User: The target is a YigZ family protein from Bacteroidota, possibly just one domain of it.

Target: MIDKYKTISSPAEGMYKEKGSKFLAYAYPVTSEQDVKEILETLKKQHHKARHHCYAYVLGKNKEYYRANDAGEPANSAGKPILGQIYAKDITNVLVVVVRYFGGVKLGVGGLINAYKTAAEDALNNAKIVEKDIEKRVRVKCNFNDISMIQNAVAKTAARIKKEHYDKNCNFVIEVSMQKLPTFEKLLSANPNIDYQVIDTDL

Starting nanobody, numbered sequentially rather than by an antibody scheme: QVQLQESGGGLVQAGGSLRLSCKASGIIFSEYAMTWYRQAPGKERELVALILDDDFTYTVDSVKGRFTISRDNVQNTVYLEMNNLKPEDTAVYYCNAKDIDSNVSYWGQGTQVTVSS

Advisor: Every structure and outcome here is a computed prediction, with no laboratory measurement behind it.

User: For the first round, assess whether L50→F in the binder's CDR2 damages binding.

Advisor: It does; predicted binding suffers badly. L50 rests against the target's Y66 and Y87, whereas the phenylalanine variant cannot be placed reliably on the target. A rigid ring may be too bulky beside those tyrosines.

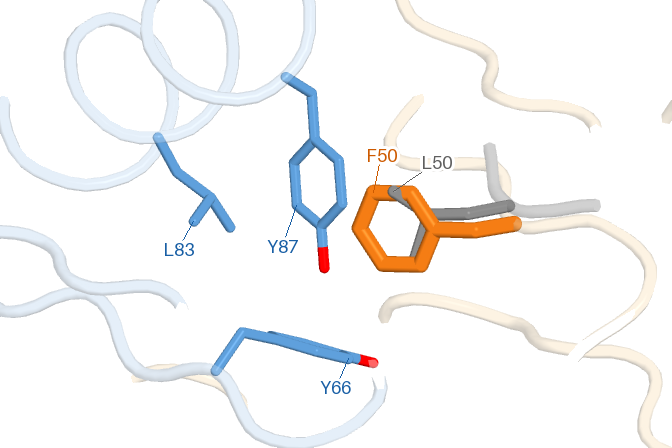
L50→F with target Y66, L83 and Y87, showing the old side chain in gray, the new one in orange and target residues in blue. In every panel, a dashed line is a polar contact in that particular model; the description keeps to bonds found in a majority of the models.

User: How would L50→E change the binder's engagement with the target?

Advisor: It weakens predicted engagement sharply, and again no dependable complex emerges. Glutamate puts a charge where leucine meets the target's aromatic rings, and shielding that charge from water is probably costly.

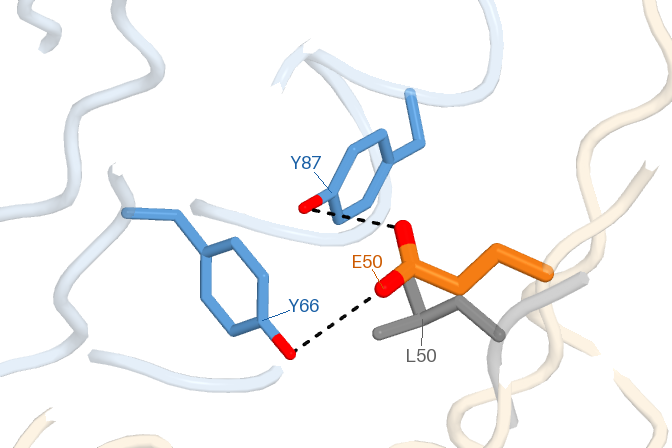
L50→E with target Y66 and Y87.

User: Tell me what A33→E in CDR1 does to affinity.

Advisor: It lowers predicted affinity. Alanine only grazes target Y66, while glutamate reaches target K80 and forms a salt bridge. However, binder L50 loses its contact with target Y66, and binder Y58 its hydrogen bond to target K63. Those losses seem to outweigh the new charge pair.

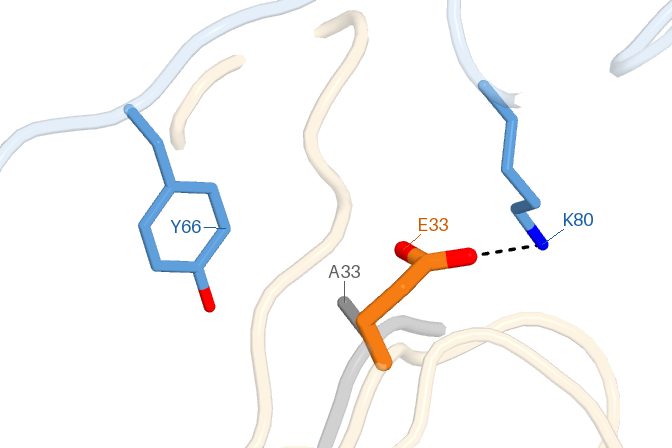
A33→E with target Y66 and K80.

User: So if I introduce T35→Y, also in CDR1, does binding go down?

Advisor: Yes, predicted binding drops steeply. Threonine hydrogen-bonds to target Y66, and with tyrosine the binding geometry becomes uncertain. The new side chain keeps a hydroxyl but is much larger, so crowding is a likely cause.

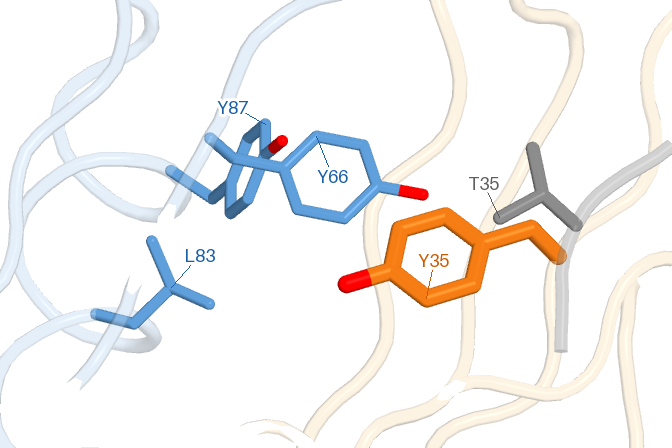
T35→Y with target Y66, L83 and Y87.

User: Does L52→P in CDR2 make the association less stable?

Advisor: Yes, the modelled association becomes less stable. Leucine touches target L83 and hydrogen-bonds through its backbone to target K80. The proline variant has no trustworthy placement, so I can only infer that its short, constrained ring distorts the loop or covers too little of the target's helix.

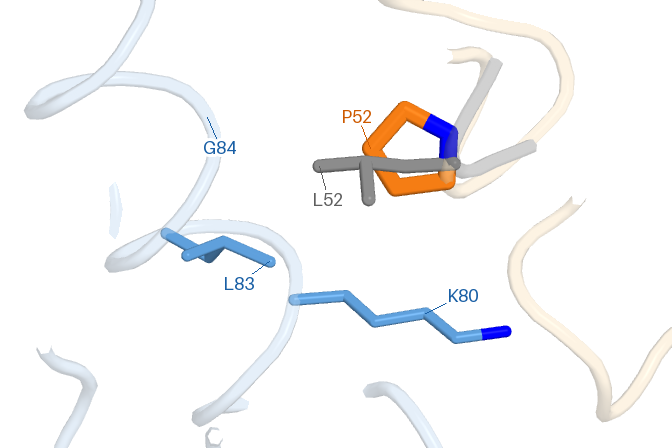
L52→P with target K80, L83 and G84.

User: Compare S102→N in CDR3 with the baseline, still the starting design: which binds more tightly?

Advisor: Neither; they look equivalent in the predictions. Serine brushes target R67, and asparagine makes no lasting contact. Binder R71 also comes near target K80, a pairing of positive charges with no evident net cost. The baseline stays.

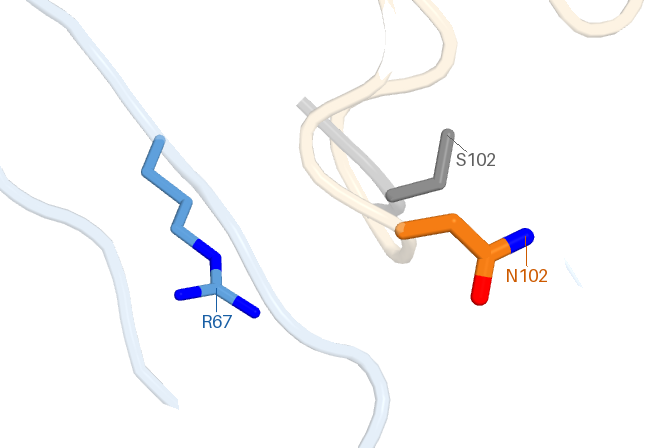
S102→N with target R67.

User: Assess whether D101→E, next door in CDR3, damages binding.

Advisor: It doesn't; predicted binding improves, and this becomes the baseline. Both residues hydrogen-bond through their backbone to target R67, and both sit near the negative charge of target D70. Glutamate also lies against target N69, while binder I100 gains contact with target L83. The extra methylene may let the loop settle more snugly.

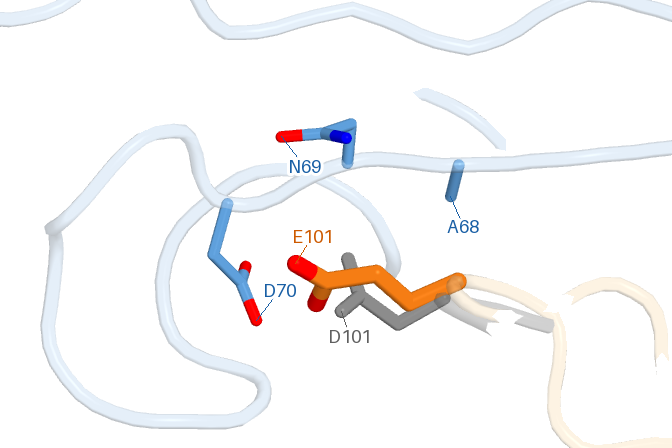
D101→E with target A68, N69 and D70.

User: How would E31→D in CDR1 change engagement?

Advisor: It leaves predicted engagement essentially unchanged. Glutamate has no consistent partner, while aspartate hydrogen-bonds to target N76. An exposed bond may gain little over bonding to water. The baseline keeps E31.

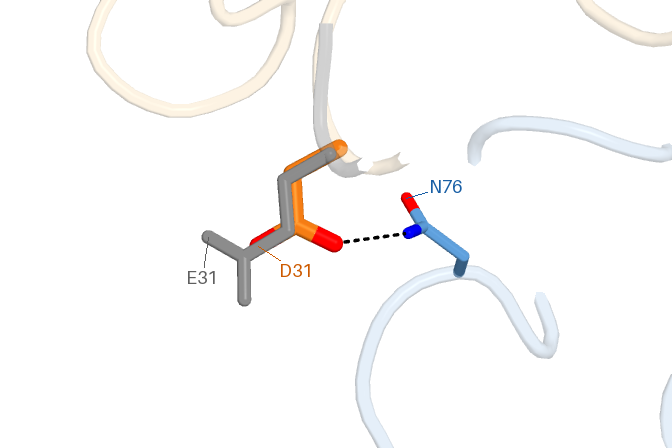
E31→D with target N76.

User: Tell me what L52→F does to affinity.

Advisor: It raises predicted affinity, so F52 joins E101 in the baseline. Leucine here contacts target K80 and L83, whereas phenylalanine keeps only K80. Elsewhere, binder F56 gains contact with K80, binder L47 meets target E64, and binder Y37 hydrogen-bonds to the E64 backbone. Aromatic rings suit lysine's long hydrocarbon stem, and the benefit may come partly from how the neighbours settle.

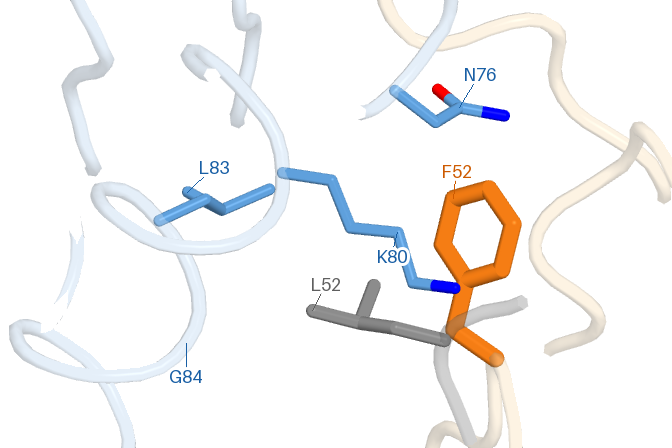
L52→F with target N76, K80, L83 and G84.

User: So if I introduce S102→T, does binding go down?

Advisor: No, predicted binding holds steady. Threonine, like serine, only skims target R67. Together with the asparagine result, this suggests that position 102 contributes little. The baseline keeps serine.

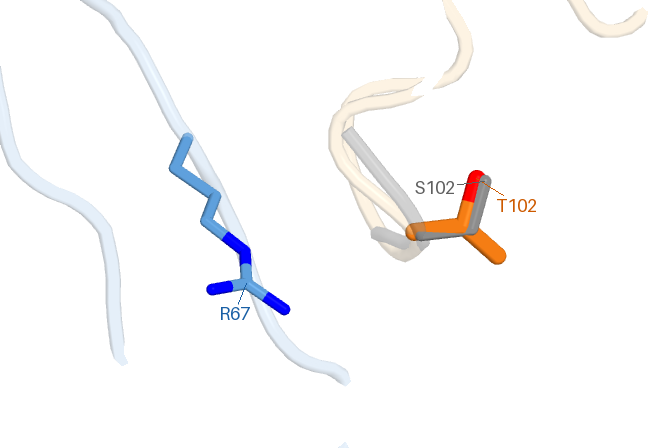
S102→T with target R67.

User: Does Y58→R in CDR2 make the association less stable?

Advisor: Yes, it is predicted to be much less stable. Tyrosine leans on target K63 and Y87 and hydrogen-bonds to K63 and D90. Arginine keeps Y87 and bonds to the backbone of target G84, but gives up K63 and D90. Binder E101 gains a hydrogen bond to target N69, while binder I100 loses target L83. The new bonds apparently cannot replace what tyrosine supplies.

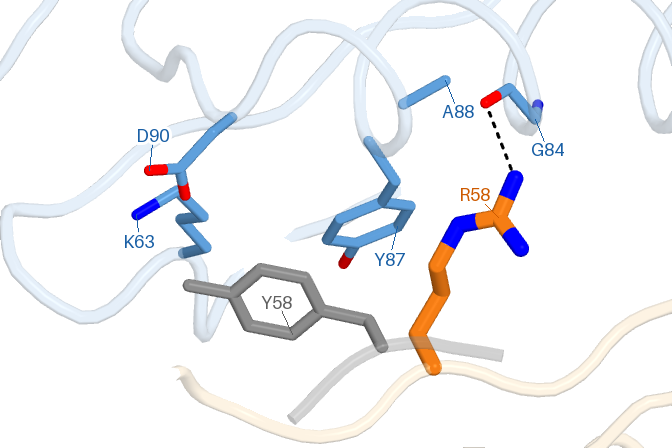
Y58→R with target K63, G84, Y87, A88 and D90.

User: Compare the Y58→L variant with the baseline: which binds more tightly?

Advisor: The baseline does, by a wide predicted margin. Leucine still touches target Y87, but has no hydroxyl and loses both K63 and D90. Arginine loses the same partners, which suggests that this spot needs tyrosine's combination of a ring and a polar tip.

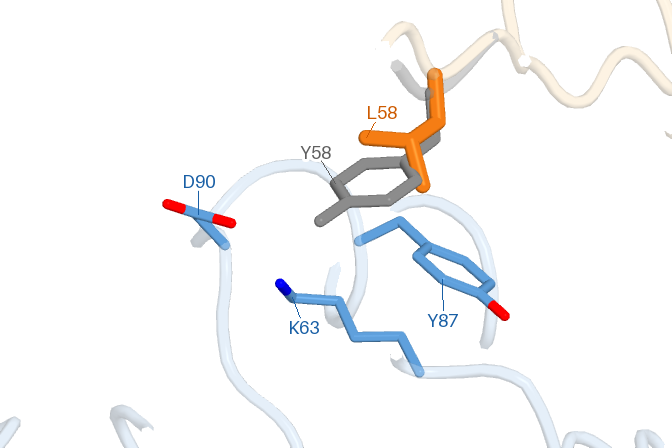
Y58→L with target K63, Y87 and D90.

User: Assess whether L50→F damages binding now that the baseline carries F52 and E101.

Advisor: It does; predicted binding again suffers badly. This time the contacts can be read: phenylalanine keeps target Y87 but loses Y66. Binder I100 also loses target L83, although binder E101 gains a hydrogen bond to target N69. The ring seems to fit less well than leucine in either background.

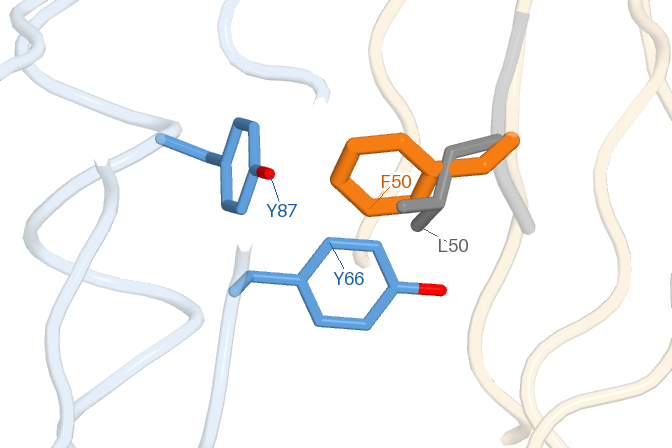
L50→F on the updated baseline, with target Y66 and Y87.

User: How would going back with E101→D change engagement?

Advisor: It weakens predicted engagement, so glutamate stays. Aspartate keeps the backbone bond to target R67, trades close packing against target N69 for a hydrogen bond, and no longer sits near target D70. That sounds favorable, so the contacts don't readily explain the result, but it agrees with the earlier preference for glutamate.

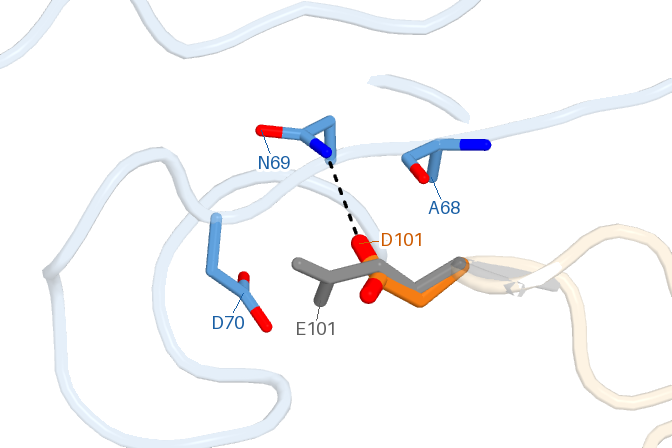
E101→D with target A68, N69 and D70.

User: Tell me what N103→Q in CDR3 does to affinity.

Advisor: It raises predicted affinity, and Q103 enters the baseline. Asparagine lies along target R67. Glutamine keeps that contact and adds a hydrogen bond to the backbone of target Y66, plausibly thanks to its longer reach. The gain comes even though binder Y37 and L47 lose their contacts with target E64.

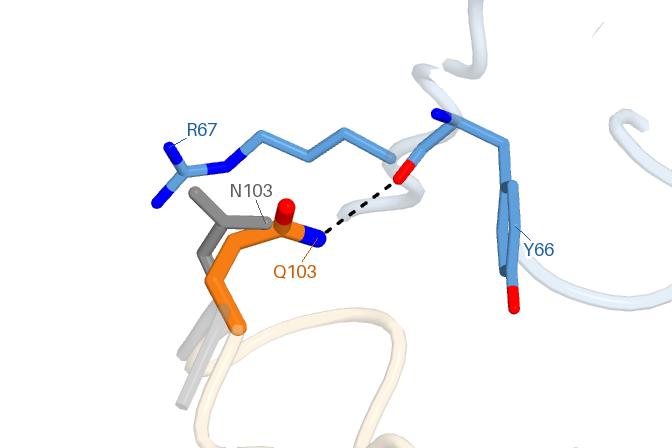
N103→Q with target Y66 and R67.

User: So if I introduce E101→P, does binding go down?

Advisor: Yes, predicted binding falls a long way. In this baseline, glutamate bonds through its backbone to target R67, touches N69 and hydrogen-bonds to the D70 backbone. Proline only glances off target R67 and A68, and its missing backbone NH and restricted shape probably disrupt the pairing with this strand.

The effects spread: binder T35 loses its bond to target Y66, and binder L47 its backbone bond to target N62. Binder F52 gains target L83 and binder E44 moves away from the like-charged target D200, evidently without compensating.

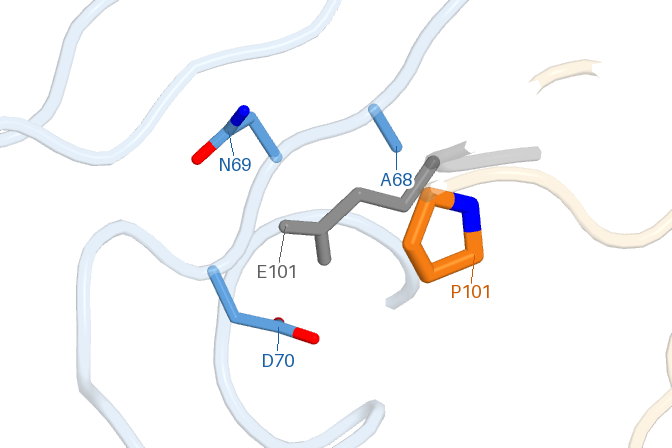
E101→P with target A68, N69 and D70.

User: Does F56→Y in CDR2 make the association less stable?

Advisor: Yes, the computed association is far less stable. Phenylalanine spans target K80, L83, G84 and Y87 along a helix, while tyrosine keeps only G84. Binder F52 picks up L83 and Y87, but binder Y58 loses its bond to target D90, and binder L47 its bond to target N62. Binder E44 again leaves target D200. The added hydroxyl may lack room against the helix, shifting the ring and its neighbours.

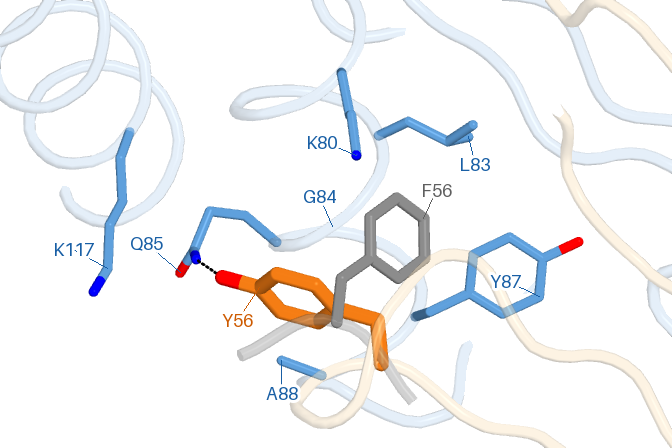
F56→Y with target K80, L83, G84, Q85, Y87, A88 and K117.

User: Compare the T35→V variant with the baseline: which binds more tightly?

Advisor: Neither; their predicted binding is about equal, and threonine stays. Valine has nearly the same shape but gives up the hydrogen bond to target Y66, retaining only a light touch. Given the large loss with tyrosine, compact size seems to matter more here than that bond.

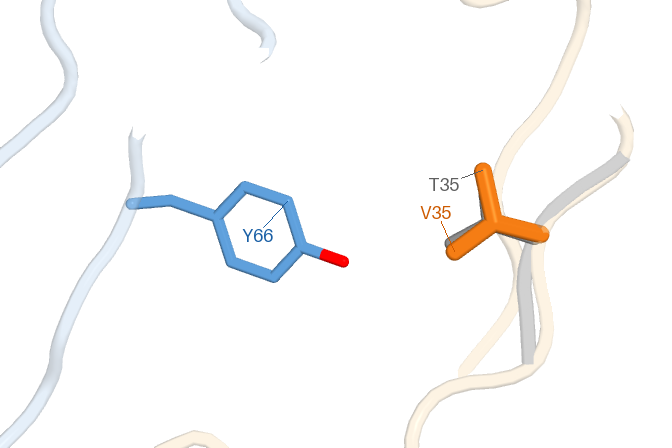
T35→V with target Y66.

User: Which design comes out best overall, and what does this target want from a binder?

Advisor: The best design carries L52→F, D101→E and N103→Q. It is predicted to bind far better than the starting nanobody, and its interface is modelled with confidence.

Final sequence: QVQLQESGGGLVQAGGSLRLSCKASGIIFSEYAMTWYRQAPGKERELVALIFDDDFTYTVDSVKGRFTISRDNVQNTVYLEMNNLKPEDTAVYYCNAKDIESQVSYWGQGTQVTVSS

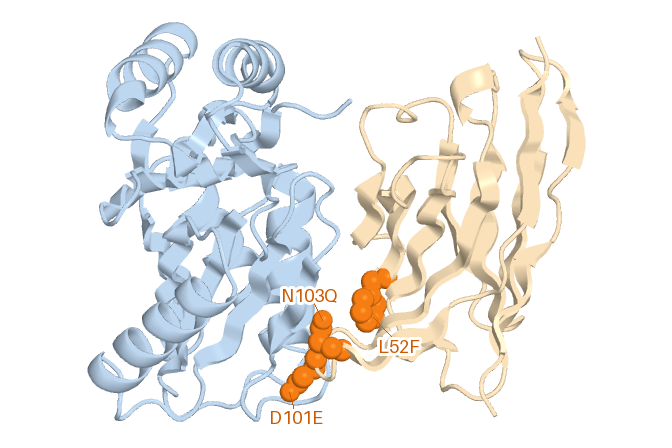
The whole final complex, with the target in pale blue, the binder in pale orange and the side chains that differ from the start as orange spheres.

The predictions favor a hydrophobic CDR2 face against the target's helix from K80 to Y87. That means leucine at binder position 50, against target Y66 and Y87, and phenylalanine at 52 and 56, both meeting target K80. Binder D53 adds a salt bridge to that lysine, though no substitution tests it. Position 58 favors tyrosine, which contacts target Y87 while hydrogen-bonding to K63 and D90.

Along the target's strand from Y66 to N69, the predictions favor glutamate at binder position 101 and glutamine at 103, each slightly longer than the starting residue. Binder K98 and I100, also untested, help hold this strand: K98 bonds to the backbone of target Y66, while I100 pairs backbone to backbone with A68 and touches Y66, K80 and L83. Binder position 35 suits a compact threonine or valine, and positions 31 and 102 tolerate the conservative substitutions tried.

The predictions argue against an aromatic ring at binder position 35 or 50, glutamate at 33 or 50, proline at 52 or 101, tyrosine at 56, and arginine or leucine at 58. A new hydrogen bond or salt bridge is not enough on its own, and the favored designs preserve the close fit around target Y66 and Y87.